# Nanobody design against a fern dirigent protein

The target was a dirigent protein from Adiantum capillus-veneris, and the binder was a 116-residue nanobody. All structures and binding outcomes described here came from computation rather than measurement.

Target sequence: MPTSLEYYVHVGFALPSLGTLIAPIDSSGSTGTFGQTQLFAFNVTEGADPTSYSLGSMRGYTVQASSTADFHGVEVEVLTYDDGSLNGTISLQGLINAGTNEIAIVGGTGDFRSARGYAIITFLNSTATVALYHHQLFFL

Starting design: EVQLQASGGGLVQAGGSLRLSCAASRSLSDFIRSGWYRQAPGKQRELVASISSDGDTYYPDSVKGRFAISRDNAENTVYLQMNSLKPEDTAVYYCNTIGENARMFWGQGTQVTVSS

Predicted complex (target, then binder):
Amino acid sequence: MPTSLEYYVHVGFALPSLGTLIAPIDSSGSTGTFGQTQLFAFNVTEGADPTSYSLGSMRGYTVQASSTADFHGVEVEVLTYDDGSLNGTISLQGLINAGTNEIAIVGGTGDFRSARGYAIITFLNSTATVALYHHQLFFL
Amino acid sequence: EVQLQASGGGLVQAGGSLRLSCAASRSLSDFIRSGWYRQAPGKQRELVASISSDGDTYYPDSVKGRFAISRDNAENTVYLQMNSLKPEDTAVYYCNTIGENARMFWGQGTQVTVSS
């Protein structure tokens, strides 16, 4: 297993890439996003260009569980990863908010069995329809 | 927490104008994009305008030249100016924002009805 990996995640804003499964708990429209649950399935590539080698997909969900002072989501995601040499899944979870985020590597399958470590998630840019993120994984 | 309050919908005659407002509970600089979508009965929700944190705007051809999105960072409000309205613009309009974590936050819809 390598000491690190990096890749690019292409977040489409429309179905089936990203969608709201559960509306916020306070459906009166008065406040907040607390309880909102979004599902996702993102394409993952070796380079920032969307035509770069496809490494796989990232599937998961985010549940908004923020206080009035910020907007944190609890994120669970599973990356299906195949670079032609390493093949398997990587399981990650943690808190997501604005800015650069760190989430935990909590396991994996295939070539990533017993994986532990952390990931640094960085926003790069967006168009009207897609946001681009860089992920750096560090295995311990 | 992110709260979005949309307003400004109503009934208007064809050729008229409306201005929609979307007040956010946080600084607009906390979001990578803000936008307006619409959904007519029996149709899928569609993007009609978006604006990036840097002020870059996008419009589909169906509204380009008639709709203008803007923002007021001091009031944390995103606006949609709709001019030269047509009956096919009749829909429920939704504002949204997208956080730096790419999570989408939605306001409640406001009805726009354009009579001929």

Numbering runs sequentially along each chain, with no antibody scheme. The starting design leaned mainly on CDR3, which lay across the target's F13, L18, I96 and Y133 and made backbone hydrogen bonds to its Q36, Q38 and Y133. CDR1 and CDR2 met the target loop around A128, while the nanobody's N-terminus rested near target T31 to T33.

## CDR3 and its neighbouring loops

G99N, in CDR3, left predicted binding essentially unchanged. The glycine had only grazed target Y133, and the asparagine made similarly faint contact with Y133 and F71. The starting design was retained.

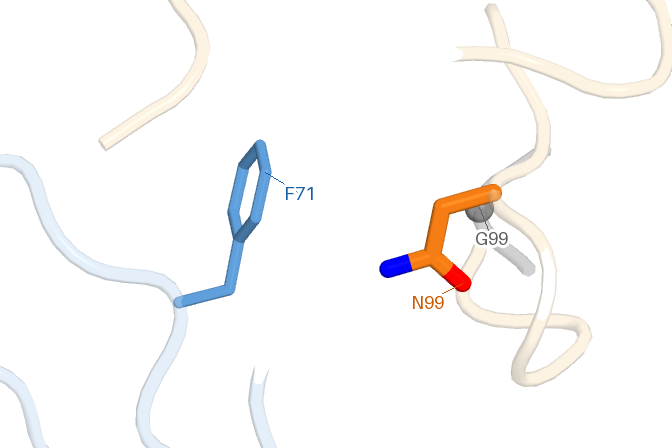
G99N beside target F71, with the old side chain in gray, the new one in orange and target residues in blue. Dashes in these pictures mark polar contacts in a single prediction; the text counts only contacts that most of the models share.

M104Q, further along CDR3, was predicted to be tolerated and was not adopted. Glutamine stayed against target F13 and hydrogen-bonded to its backbone, which may have offset the loss of methionine's packing on target L18 and of a backbone hydrogen bond to Q38.

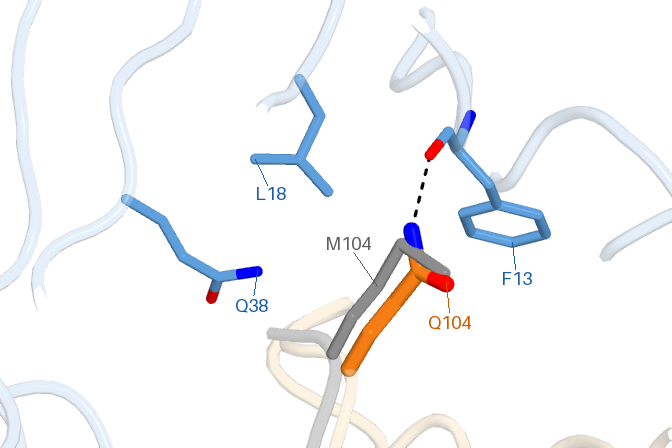
M104Q with target F13, L18 and Q38.

With I32L in CDR1, predicted affinity decreased. Both isomers rested on target F123, but binder M104 lost contact with target F13, and binder Q3 with target G32. The different branching may have shifted how the nanobody sat.

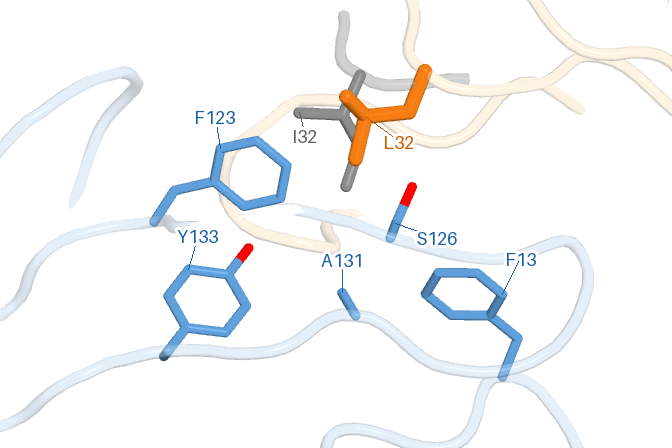
I32L among target F13, F123, S126, A131 and Y133.

F31W/Y58M, spanning CDR1 and CDR2, scored far below the starting design. Binder F31 had only brushed target F71, while binder Y58 had lain against target A128. The variant could not be placed reliably, so contacts did not explain the loss, and neither replacement could be blamed alone.

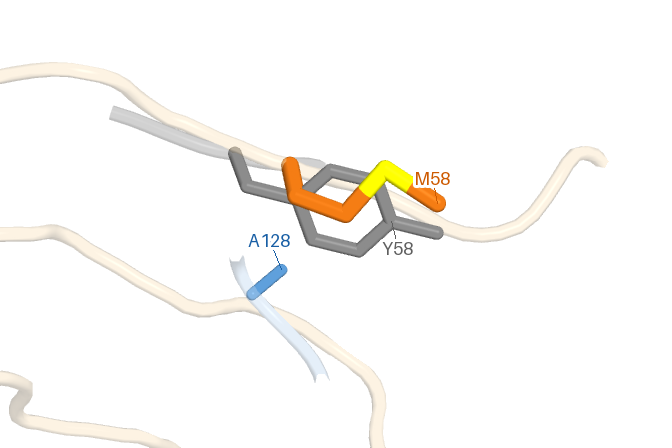
Y58M next to target A128.

M104Y, in CDR3, was predicted to be damaging. Methionine had fitted against target F13 and L18, and the tyrosine variant gave no dependable model of the complex. Since glutamine was tolerated, this site may accept a flexible chain more readily than a rigid ring.

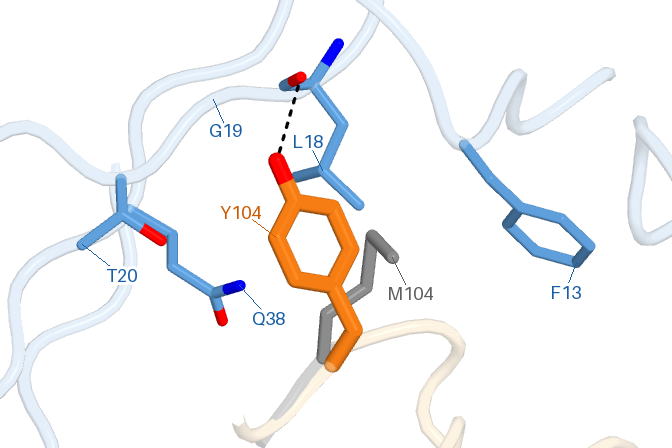
M104Y with target F13, L18, G19, T20 and Q38.

S50R, in CDR2, brought a large predicted loss. The small serine had sat just within reach of target A128. A long, charged arginine might crowd that loop, although the variant's placement was too uncertain to confirm this.

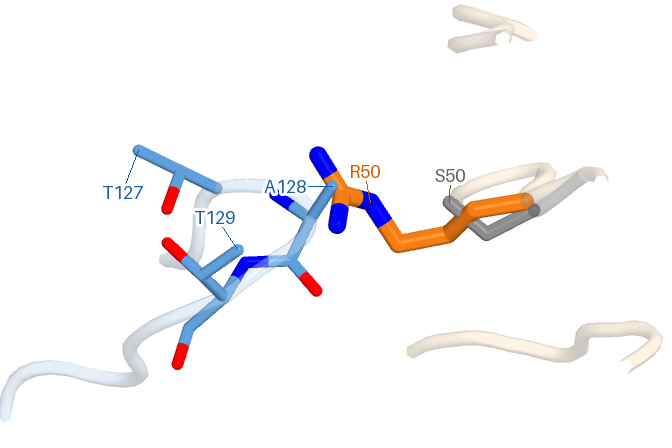
S50R laid onto the earlier design's pose, near target T127, A128 and T129.

The CDR3 variant E100I scored about level with the starting design. Isoleucine kept the packing on target A98 and the backbone hydrogen bond to Y133, and exchanged a hydrogen bond to the backbone of target G99 for nonpolar contact with F123. This apparently even trade was not carried forward.

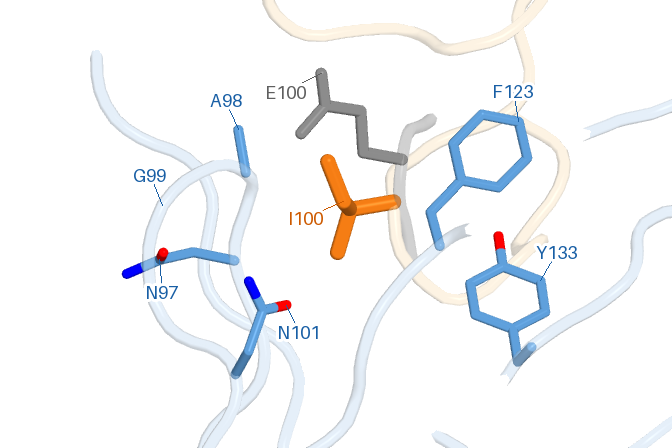
E100I with the target's N97, A98, G99, F123 and Y133.

Predicted affinity hardly moved with D30L in CDR1. Aspartate had skimmed target F71, and leucine found no lasting partner, suggesting that a hydrophobic group had little to cover here. The starting design remained the best design so far.

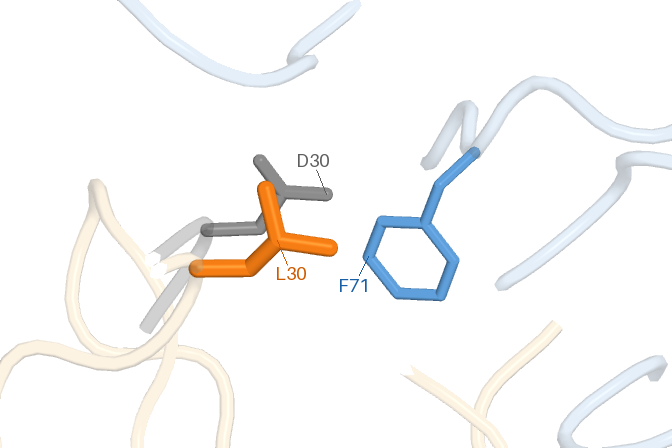
D30L near target F71.

R33F, also in CDR1, was predicted to be advantageous and was carried forward. Arginine had lain along target T127 and A128; phenylalanine kept A128 and reached target F13, whose ring plausibly suited a nonpolar neighbour better than a charged one. Binder I32 also gained contact with F13, and binder Y37 and S50 formed hydrogen bonds to the backbones of target F13 and A128, respectively. Meanwhile, the N-terminus left target G32, and binder Y58 left A128.

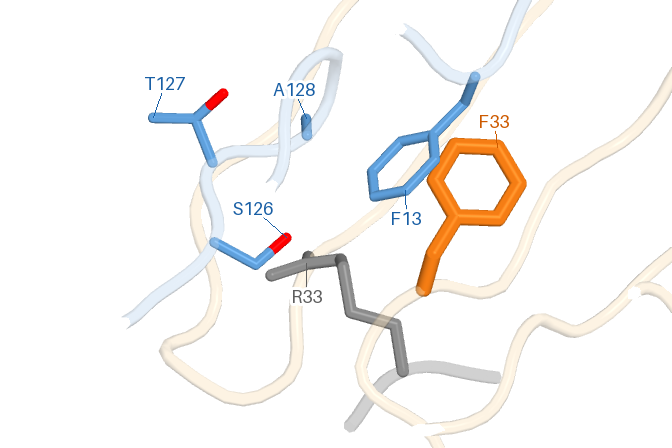
R33F with target F13, S126, T127 and A128.

## The middle of CDR3

Adding I98M/N101L to the R33F design reduced predicted binding. Methionine rested on target F13 as isoleucine had. Leucine kept target I96, lost N97 and made a backbone hydrogen bond to Y133. Elsewhere, binder S50 no longer packed against target A128, nor binder M104 against target G19. The two replacements' effects could not be separated, and both were dropped.

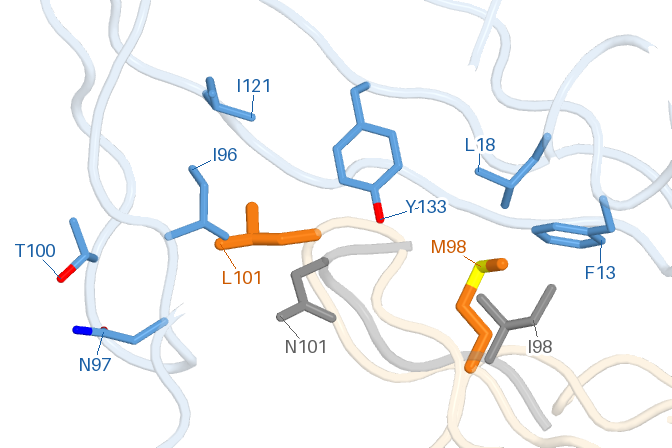
I98M/N101L with target F13, L18, I96, N97 and Y133.

N101D increased predicted affinity, making R33F/N101D the best design so far. Asparagine had touched target I96 and N97, whereas the similarly sized but charged aspartate touched only N97. The benefit may have arisen elsewhere, as binder E1 and R103 gained packing on target F71 and framework L47 met target A14.

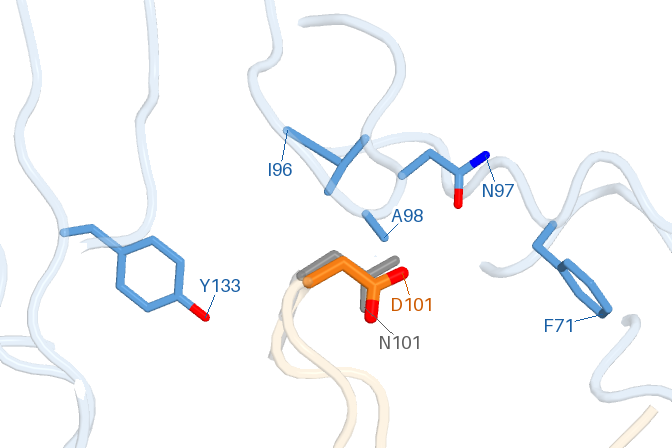
N101D with target F71, I96, N97, A98 and Y133.

R103W scored above that design and was kept. Arginine had hydrogen-bonded to target T33, Q64 and the backbone of F71. Tryptophan instead lay across target Q36, Q38, T62, Q64 and H72, and binder D101 gained contact with target A98. Glutamine and threonine are polar but also offer surface for packing, and a broad ring probably covered these strand residues well enough to outweigh the lost hydrogen bonds.

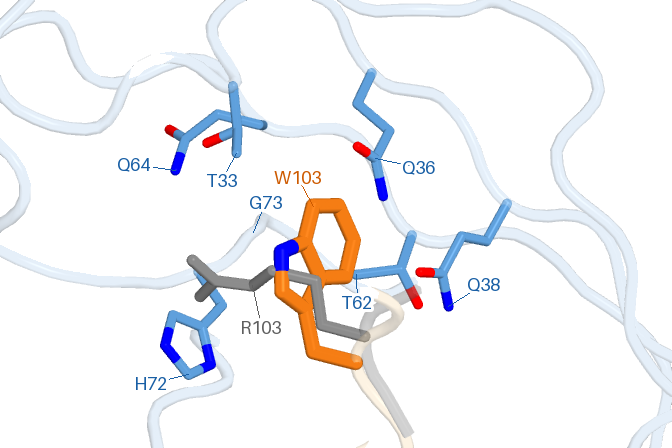
R103W with target T33, Q36, Q38, T62, Q64 and H72.

## CDR1 and CDR2 near target F13 and A128

F33M/T57L gave a predicted gain, and both replacements joined the best design so far. In CDR1, methionine preserved the nonpolar contact with target F13 but gave up A128. In CDR2, leucine was as marginal to target A128 as threonine had been. The contacts did not explain the gain, and neither replacement was tested alone.

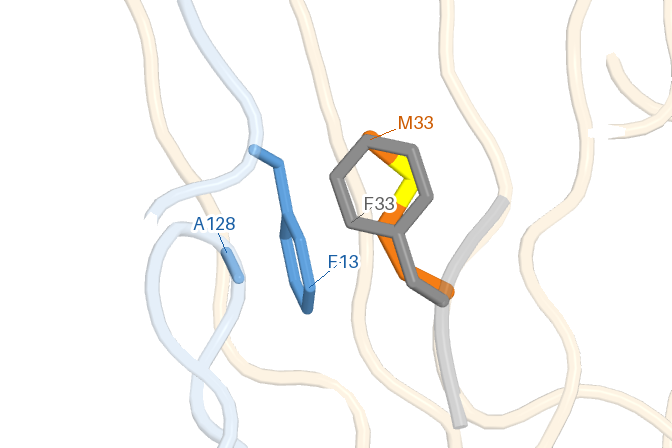
F33M with target F13 and A128.

## CDR3 and CDR2 along the target's loops

The CDR3 reversion D101N left predicted binding about the same. By this stage aspartate lay against target I96, N97 and A98 and hydrogen-bonded to the A98 backbone. Asparagine met target F71 instead, while binder W103 and F105 picked up contacts with target T33, perhaps in compensation. D101 stayed, although its earlier advantage did not show in this background.

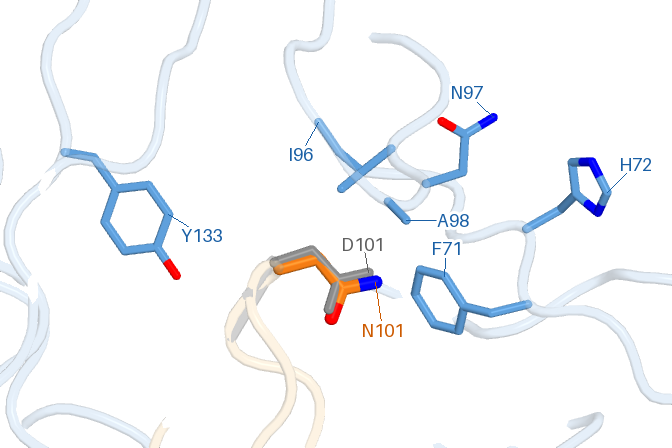
D101N with target F71, I96, N97 and A98.

D101S was likewise predicted to be tolerated and was not adopted. Serine also exchanged the target's I96 to A98 stretch for F71, with the same gains at T33. A negative charge therefore seemed dispensable here.

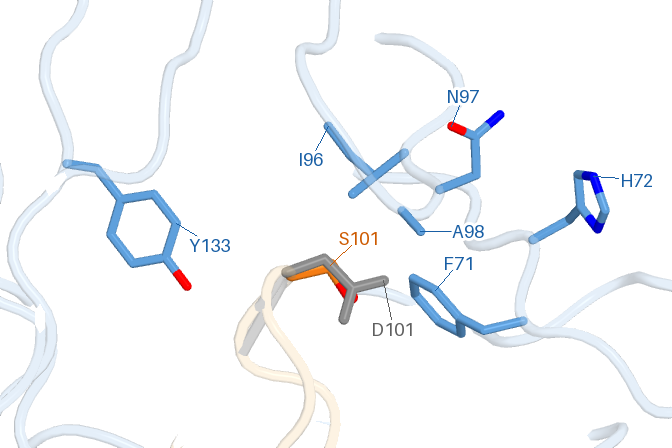
D101S with target F71, I96, N97 and A98.

F105V, at the end of CDR3, scored on a par with the best design so far. Phenylalanine had leaned on target T31, and the smaller valine met T33. Binder E1 gained hydrogen bonds to T33, possibly balancing binder D101's lost contacts with target I96 and A98. F105 was retained.

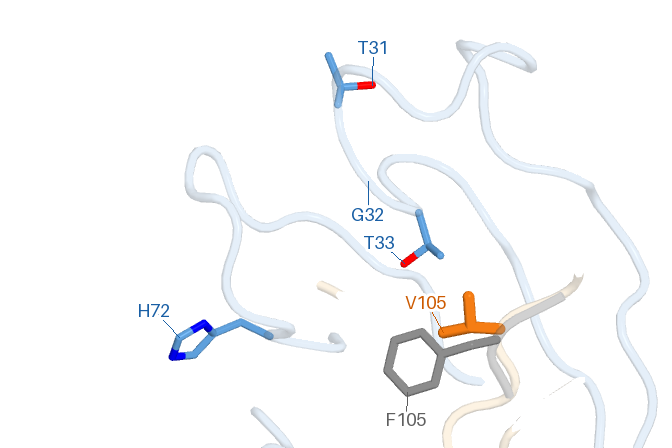
F105V with target T31, G32, T33 and H72.

D56E, in CDR2, made no appreciable difference to predicted affinity. The longer glutamate added contact with target T127, but both acids rested on target A128 and hydrogen-bonded to its backbone, so they appeared to do much the same job. D56 stayed.

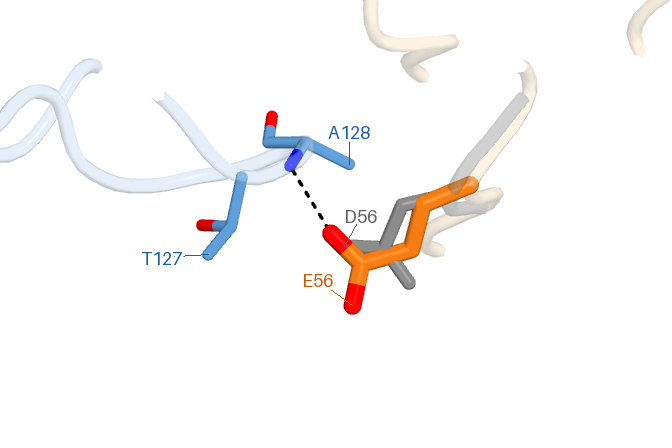
D56E with target T127 and A128.

## The whole interface

The best design overall carried R33M/T57L/N101D/R103W. It scored far above the starting design, and its interface was modelled with confidence.

Final design: EVQLQASGGGLVQAGGSLRLSCAASRSLSDFIMSGWYRQAPGKQRELVASISSDGDLYYPDSVKGRFAISRDNAENTVYLQMNSLKPEDTAVYYCNTIGEDAWMFWGQGTQVTVSS

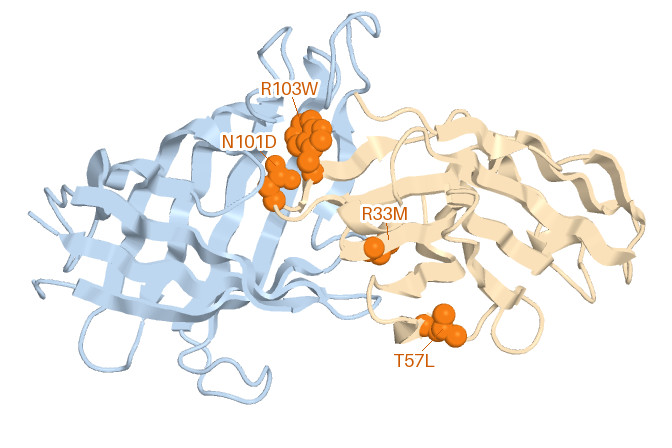
The final complex, with the target in pale blue, the binder in pale orange and side chains that differ from the start as orange spheres.

The predictions favored a binder that surrounded target F13 with nonpolar side chains: isoleucine at 32 and 98, and methionine or phenylalanine in preference to arginine at 33. In CDR3, they favored tryptophan at 103 over the target's Q36, Q38, T62 and Q64, and a flexible methionine or glutamine at 104. Backbone hydrogen bonds from binder positions 100, 102 and 104 tied this loop to target Y133, Q38 and Q36. At the target's A128 loop, the preferred arrangement was a small serine at binder position 50 and either acid at 56.

Binder position 101 ultimately accepted any of the small polar residues tried, and 30, 99, 100 and 105 tolerated their replacements. The predictions argued against leucine at 32, tyrosine at 104 and the pair I98M/N101L, and most strongly against arginine at 50 and the pair F31W/Y58M.